User: How does a nanobody hold on to a helical surface where leucine, isoleucine and aromatic side chains lie among acids and amides? The target is the putative catalytic core domain of a MazG NTP pyrophosphohydrolase from Oscillatoriales.

Target sequence: MDFREYQHDATHQEIATIKFYKLCAIGLEQEARDINAQAKKLQSLEDIYLNKFKQHLADCLWFLTNIAHAVDLDLDSIVAENLSIRGQEEAIRIPEFESSTLGLDNQPVQES

Starting nanobody: EVQLVESGGGLVQAGGSLRLSCVASGIISRNQMFAWYRQPPGNERDWVATIVTSYADYADSVKGRFTVSRDNAKNTLYLQMNSLEPEDTATYYCWDVPNGIWGQGTLVTVSS

Predicted structure:
Amino acid sequence: MDFREYQHDATHQEIATIKFYKLCAIGLEQEARDINAQAKKLQSLEDIYLNKFKQHLADCLWFLTNIAHAVDLDLDSIVAENLSIRGQEEAIRIPEFESSTLGLDNQPVQES
Amino acid sequence: EVQLVESGGGLVQAGGSLRLSCVASGIISRNQMFAWYRQPPGNERDWVATIVTSYADYADSVKGRFTVSRDNAKNTLYLQMNSLEPEDTATYYCWDVPNGIWGQGTLVTVSS
Repeated sequence: MDFREYQHDATHQEIATIKFYKLCAIGLEQEARDINAQAKKLQSLEDIYLNKFKQHLADCLWFLTNIAHAVDLDLDSIVAENLSIRGQEEAIRIPEFESSTLGLDNQPVQES
Repeated sequence: EVQLVESGGGLVQAGGSLRLSCVASGIISRNQMFAWYRQPPGNERDWVATIVTSYADYADSVKGRFTVSRDNAKNTLYLQMNSLEPEDTATYYCWDVPNGIWGQGTLVTVSS
């Protein structure tokens, strides 16, 4: 399963877009709070109860996907652009012949 | 894996009150989005309310009369219906939004 396929399967078209967007944003915020609350209790990563932790991550992804979908954005495009920026950062730090075509100082701005 | 069972429907006089319950079996997230829908006789399902975390939103036709809540310790979603009108007569369904799972429904009949 790829992100395009996930987004198709995880999104519901019959709910009002702006109301649904706002509800998803509230859900995402609370999942992030729950993950942080769990992190504060951890002594090591070996202590993570993986089934519950996977549930929080899955819920984050579901809320985030529906937010993106509500504003007509593709997860594939978001991920591809993010990875492209990171690849450019590594290249720019190594070459001595750099161009100012893409500025690292403007991260995470994406023009393409 | 998740099953939803609604209960609490019945016959009630106009102006009366009723509380519906939706019990989920299986593992559910405390932040998970659930919704109430209703299907009037011979009509399509209409959105009634959605809850995410402890935050809820309502259809205009039920605002101020209906309240949705959840008890995460009991895996139960509630719909408190007050000031019932004959137009509220319908089969009421709860819906697990991320999993796309409906309950079997519970009939509410409001007599004049």

Model: It has to cover the greasy groups without leaving the neighboring polar ones stripped of water and unpaired. All structures and binding outcomes here are computed predictions, not measurements. Numbering is sequential along each chain rather than by an antibody scheme. Each variant is made from the parent, the best design so far, and replaces it only if predicted to improve on it.

User: In the binder's CDR1, Ser29 hydrogen-bonds to target Asp59. How does S29G fare against the starting design?

Model: It fares better in the prediction and becomes the parent. Gly29 only grazes target Gln55 and Asp59, while binder Arg30 gains contact with target His56. Glycine may let the loop settle in a way that outweighs the lost hydrogen bond.

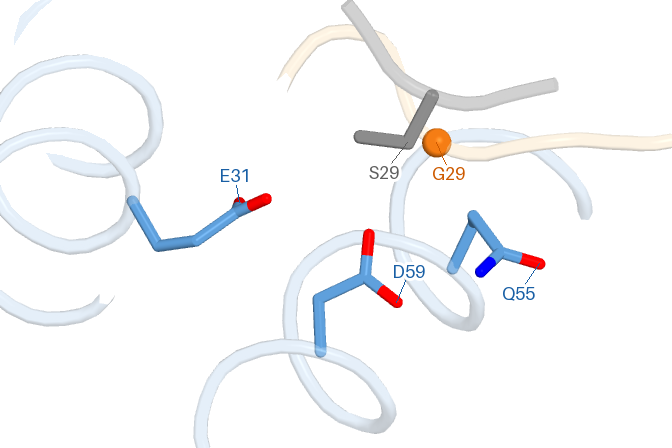
S29G near target Glu31, Gln55 and Asp59, with the old side chain gray, the new orange and target residues blue. Each close-up shows one of several predicted models, with close polar atoms joined by dashes; the description keeps to bonds found in a majority of the models.

User: Tyr55 in CDR2 rests on target Leu23 and Ile26, and Gly100 in CDR3 brushes target His12. Evaluate Y55L with G100F: better binder, worse or equivalent?

Model: A far worse binder, as predicted, with no reliable placement on the target. Losing one ring or adding the other could be responsible.

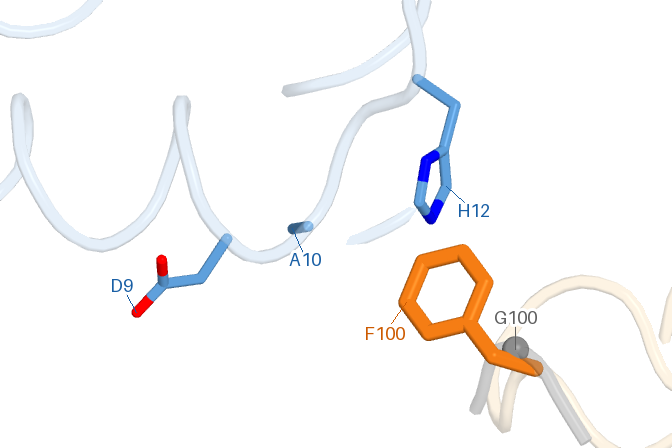
G100F near target Asp9, Ala10 and His12.

User: Pro98 in CDR3 lies against target Trp62. After P98T, is binding more or less avid?

Model: Less avid, the prediction suggests. Thr98 still meets Trp62 and binder Met33 gains target Cys24, but binder Arg30 leaves target His56. Threonine may sacrifice proline's rigidity without adding a useful polar bond.

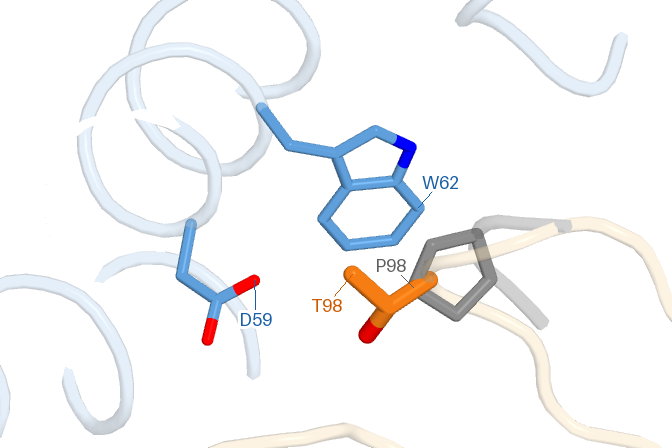
P98T near target Asp59 and Trp62.

User: Asp57 in CDR2 lies against target Lys19 and forms a salt bridge with it. How does D57F fare?

Model: It is predicted to fare far worse, and no convincing complex emerges. A bulky, uncharged ring is probably a poor replacement for a small carboxylate facing a lysine.

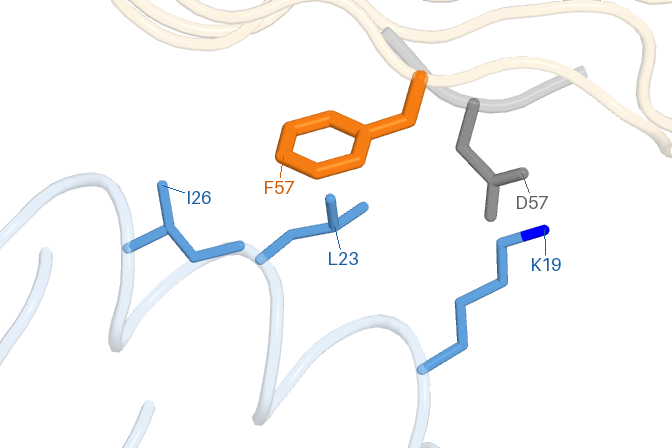
D57F near target Lys19, Leu23 and Ile26.

User: Thr53 in CDR2 contacts target Gln30. In CDR3, Val97 and Pro98 touch target Trp62, and Val97 has a backbone hydrogen bond to target His12. Evaluate T53V, V97K and P98H together.

Model: A better predicted binder, so all three carry forward. Val53 touches target Ile26 as well as Gln30. Lys97 forms a salt bridge with target Glu14 and keeps Trp62, adding a backbone hydrogen bond to it. His98 hydrogen-bonds to target Asp59 and sits against Trp62 and Phe63.

Elsewhere, binder Gln32 gains a hydrogen bond to target Asp59 and binder Met33 reaches target Cys24. Binder Arg30, Val52 and Tyr55 lose target His56, Ile26 and Leu23, respectively. Pairing the acids while covering the aromatic rings plausibly helps, though no single substitution can take the credit.

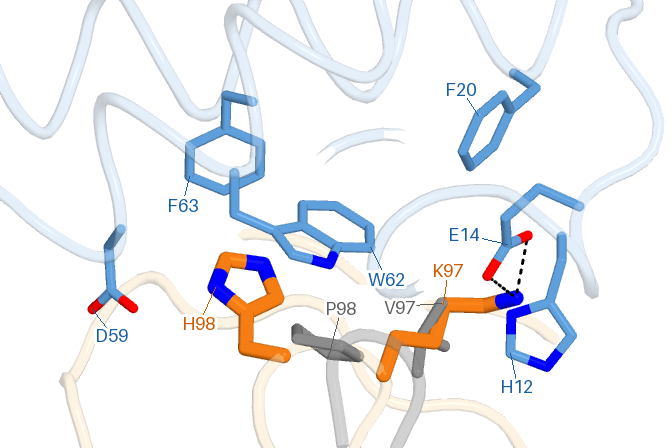
V97K and P98H near target His12, Glu14, Phe20, Asp59, Trp62 and Phe63.

User: Thr50 in CDR2 grazes target Leu23, Asp57 pairs with target Lys19, and His98 bonds to target Asp59. After T50Y, D57T and H98R, is binding more or less avid?

Model: Much less avid in the model, which finds no dependable arrangement. The variant removes the lysine's charged partner and enlarges two interface side chains, and any of these changes could hurt.

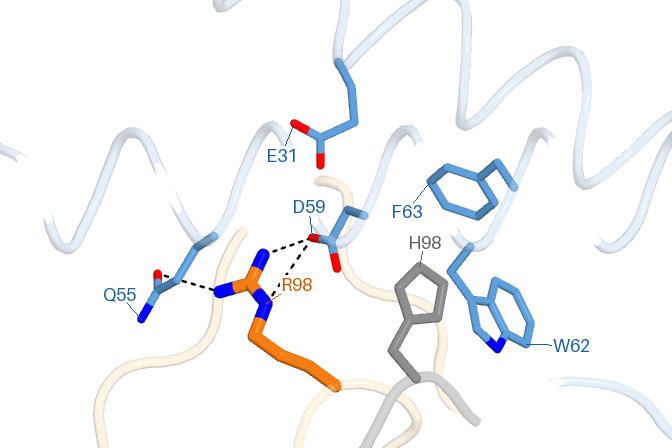
H98R near target Glu31, Gln55, Asp59, Trp62 and Phe63.

User: Met33 in CDR1 nestles among target Phe20, Leu23, Cys24, Trp62 and Phe63. How does M33V fare?

Model: Far worse by prediction, with no credible docking. Methionine's long, flexible chain can follow an irregular hydrophobic hollow, which short, branched valine probably cannot fill.

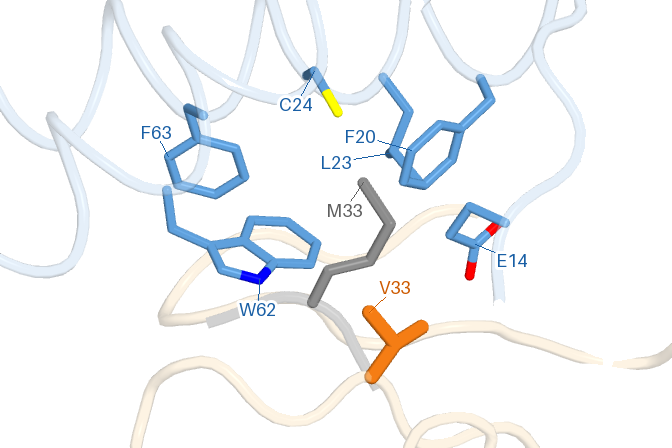
M33V near target Glu14, Phe20, Leu23, Cys24, Trp62 and Phe63.

User: Tyr55 now rests on target Ile26. Evaluate Y55F.

Model: About equivalent in predicted binding, so the parent keeps tyrosine. Phe55 makes the same contact, suggesting that the hydroxyl contributes little.

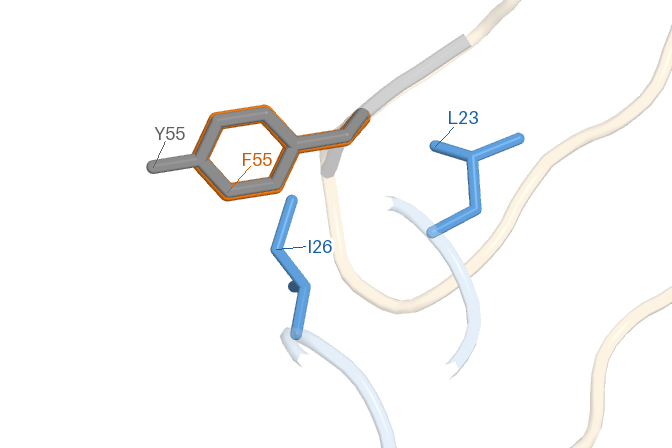
Y55F near target Leu23 and Ile26.

User: Gly29 skims target Gln55 and Asp59, Arg30 forms a salt bridge with target Asp34, and Tyr55 covers target Ile26. What happens to avidity after G29S, R30G and Y55W?

Model: It is predicted to fall sharply, leaving no trustworthy pose. Serine was compatible with the starting complex, so the lost salt bridge and the larger ring are likelier suspects.

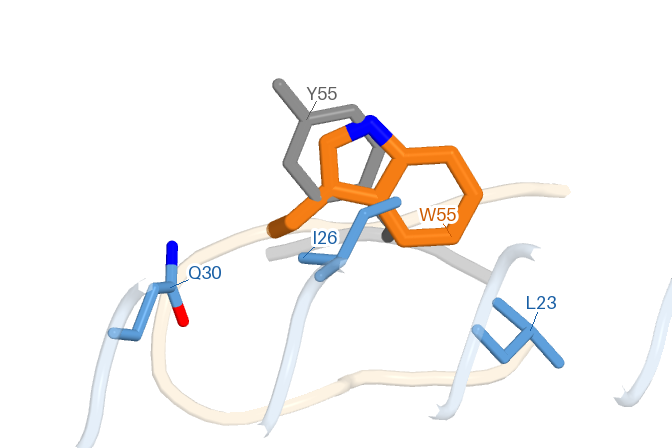
Y55W near target Leu23, Ile26 and Gln30.

User: Thr50 lightly touches target Leu23, while Val52, also in CDR2, sits against Leu23 and Phe63. How does T50I with V52L fare?

Model: It fares far worse in the model, and its placement is uncertain. Both side chains grow, perhaps crowding the target helix despite their suitably greasy chemistry.

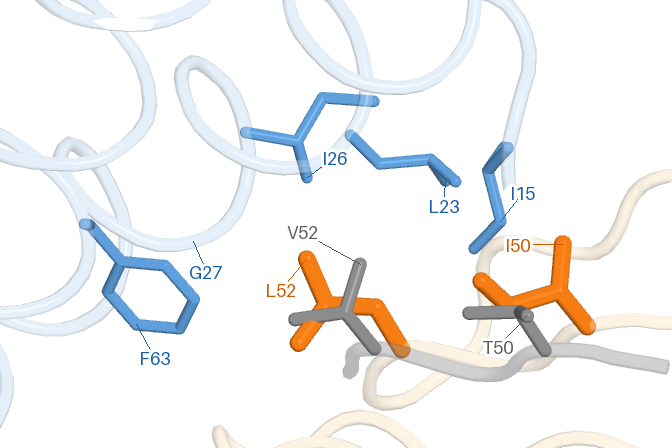
V52L and T50I near target Ile15, Leu23, Ile26, Gly27 and Phe63.

User: Evaluate T50I, V52Y and Y55F, where the old residues meet target Leu23, Phe63 and Ile26.

Model: A much worse predicted binder, without a reliable complex. Y55F alone is neutral, which points toward positions 50 and 52, possibly through excess bulk.

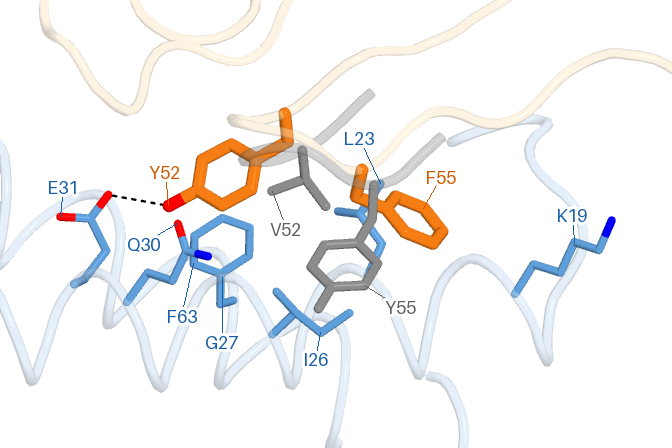
V52Y and Y55F near target Lys19, Leu23, Ile26, Gly27, Gln30, Glu31 and Phe63.

User: Gly29 lies at the edge of target Gln55 and Asp59. After G29E, is binding more or less avid?

Model: Far less avid, according to the prediction, with no settled binding mode. Glutamate would bring both bulk and negative charge close to Asp59, so crowding or repulsion could explain it.

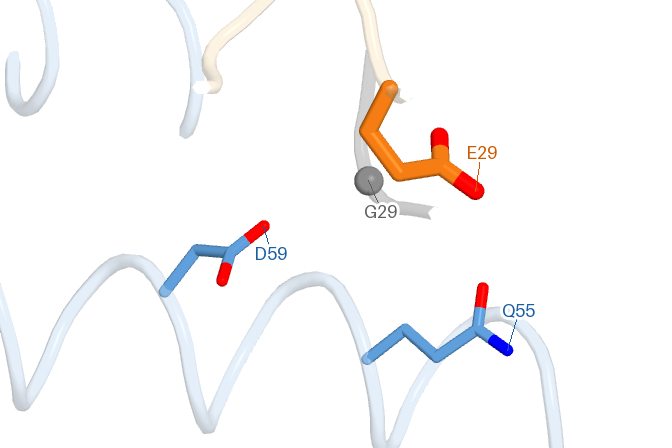
G29E near target Gln55 and Asp59.

User: Thr50 has only its light touch on target Leu23, and Trp95 in CDR3 leans on target Gln13. How does T50N with W95Y fare?

Model: It is predicted to fare better and becomes the parent. Tyr95 hydrogen-bonds to Gln13, Asn50 just brushes target Phe20 and Leu23, and binder Val53 loses target Ile26. A hydroxyl suits the glutamine's amide, making that bond a plausible reason, but neither substitution is tested alone.

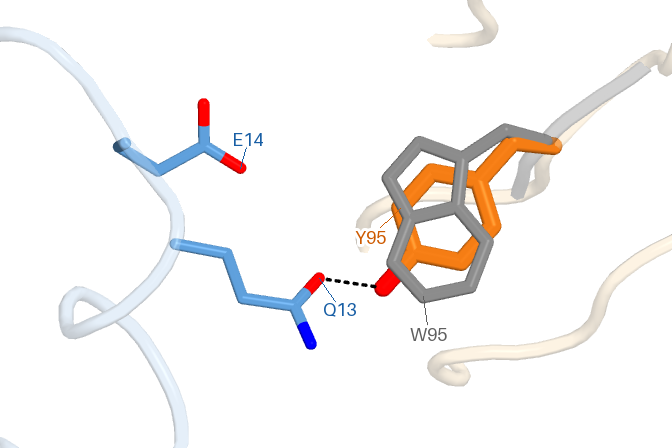
W95Y near target Gln13 and Glu14.

User: Ile27 in CDR1 grazes target Gln55, and Ser54 in CDR2 has no lasting target contact. Evaluate I27V with S54G.

Model: Roughly equivalent as modelled, so neither is kept. Val27 still grazes Gln55, Gly54 stays free of the target, and binder Val53 regains target Ile26. Both substituted positions seem peripheral.

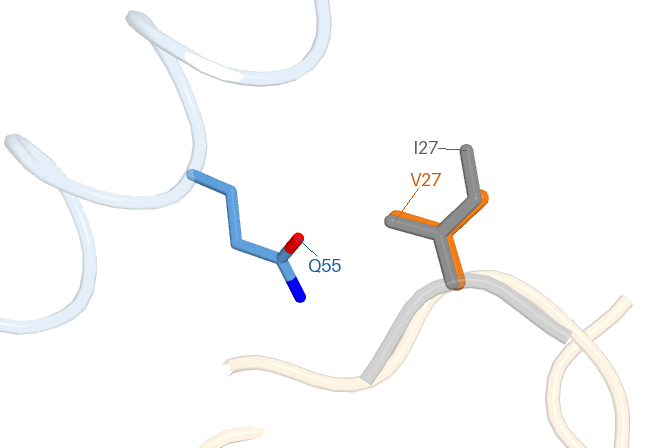
I27V near target Gln55.

User: Ile27 and Ile28 both skim target Gln55, while Tyr55 lies on target Ile26. After I27V, I28V and Y55H, is binding more or less avid?

Model: Much less avid in the prediction, with no convincing fit. I27V has just appeared in a neutral variant, so suspicion falls on I28V or on placing polar histidine against Ile26.

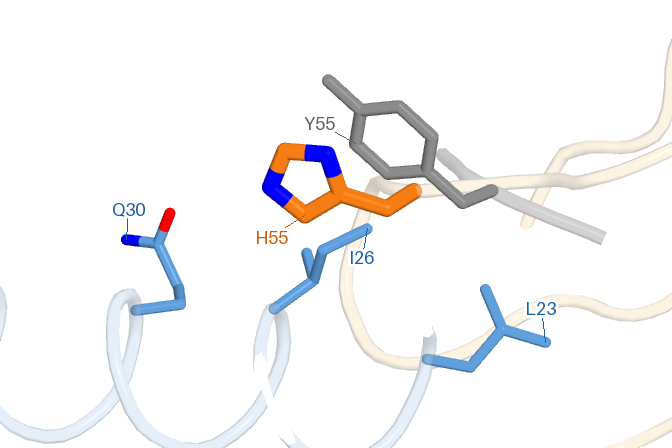
Y55H near target Leu23, Ile26 and Gln30.

User: Gly29 borders target Gln55 and Asp59, Tyr55 covers target Ile26, and Asp57 now simply rests against target Lys19. How does the combination of G29T, Y55V and D57Q fare?

Model: Far worse, by prediction, and no dependable pose appears. Added bulk at 29, the missing ring at 55 and the lost charge at 57 could each contribute.

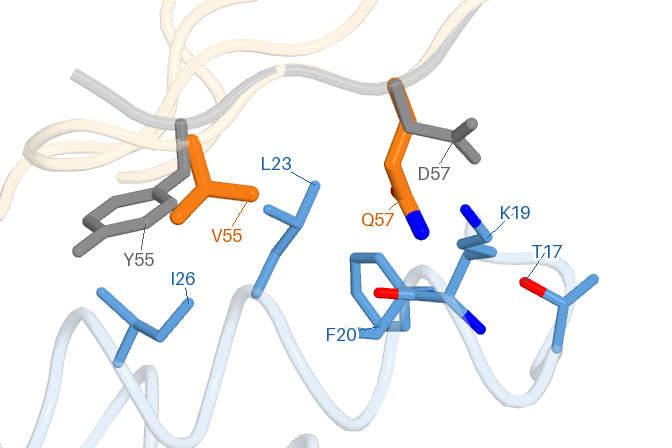
Y55V and D57Q overlaid on the parent's pose, near target Thr17, Lys19, Phe20, Leu23 and Ile26.

User: Arg30 pairs with target Asp34, Val52 contacts target Leu23 and Phe63, and Tyr95 bonds to target Gln13. Evaluate R30N, V52I and Y95D.

Model: A far worse predicted binder. Ile52 keeps both contacts, but Asn30 and Asp95 hold nothing steadily, and binder Gln32 loses target Asp59. The shorter side chains probably cannot reach their former partners.

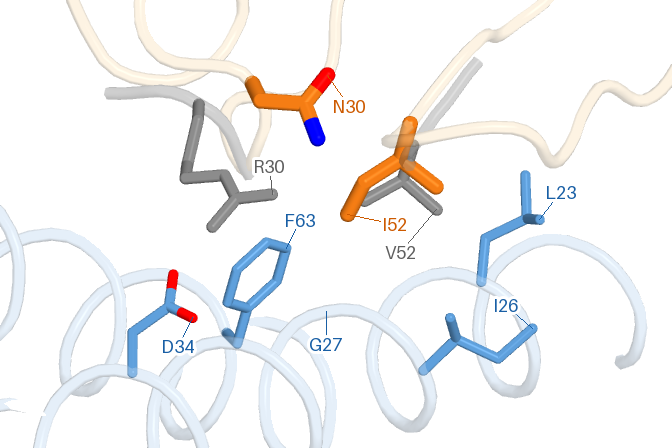
V52I and R30N near target Leu23, Ile26, Gly27, Asp34 and Phe63.

User: Ala56 in CDR2 brushes target Leu23, and His98 engages target Asp59, Trp62 and Phe63. What happens to avidity after A56M and H98R?

Model: Predicted avidity drops greatly, and the binder shifts. Met56 finds no steady partner. Arg98 keeps Trp62, forms a salt bridge with target Asp59 and makes a backbone hydrogen bond to target Gln13. Binder Arg30 gains target Gln55 and Asp59, and binder Val53 gains target Phe63, but binder Asn31 loses target Gln30 and Glu31. New salt bridges apparently fail to compensate for the disturbed fit.

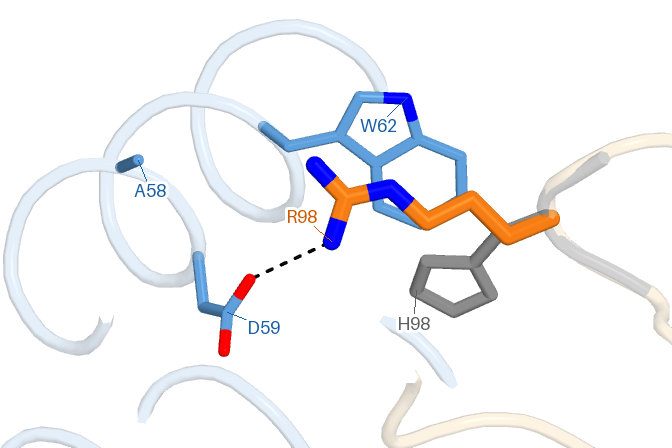
H98R near target Ala58, Asp59 and Trp62, with the parent overlaid on the variant's pose.

User: Ile27 grazes target Gln55, Gly29 grazes Gln55 and Asp59, and Asn50 grazes target Phe20 and Leu23. How does the variant with I27Q, G29K and N50D fare?

Model: It is predicted to fare far worse, with no credible placement. Lysine may be too large at 29, or a carboxylate may be costly beside those hydrophobic residues.

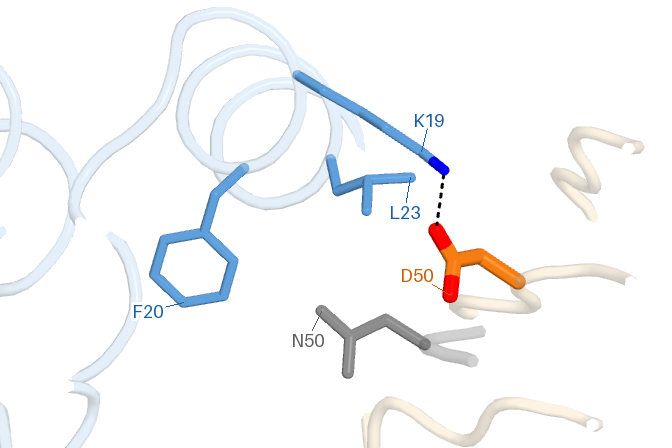
N50D near target Lys19, Phe20 and Leu23.

User: Which design comes out best, and what does this target want?

Model: The best carries S29G, T50N, T53V, W95Y, V97K and P98H. Its predicted binding is far better than the starting design's, although the modelled interface is only moderately certain.

Final nanobody: EVQLVESGGGLVQAGGSLRLSCVASGIIGRNQMFAWYRQPPGNERDWVANIVVSYADYADSVKGRFTVSRDNAKNTLYLQMNSLEPEDTATYYCYDKHNGIWGQGTLVTVSS

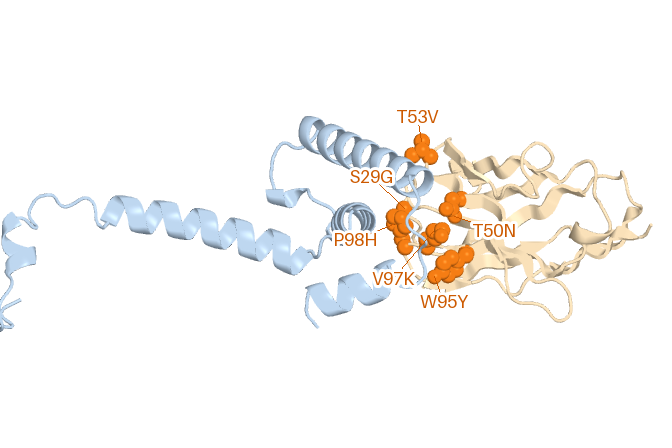
The final complex, with the target pale blue, the binder pale orange and side chains that differ from the start as orange spheres.

The predictions favor a closely fitted hydrophobic center: binder Met33 among target Phe20, Leu23, Cys24, Trp62 and Phe63, a compact Val52 against target Leu23 and Phe63, and tyrosine or phenylalanine at 55 over target Ile26.

Around that center, they favor matched polar partners. Binder Arg30 pairs with target Asp34, and binder Asn31 bonds to target Glu31 and Asp34. Binder Gln32 and His98 share target Asp59, binder Lys97 reaches target Glu14, and binder Tyr95 bonds to target Gln13. Binder Asp57 faces target Lys19, and glycine does best at binder position 29.

The clearest things to avoid, from single substitutions, are valine at 33, phenylalanine at 57, glutamate at 29 and, less severely, threonine at 98. Bulk at 50 or 52, arginine at 98 and removal of Arg30 also look unfavorable, but that evidence comes only from combined substitutions.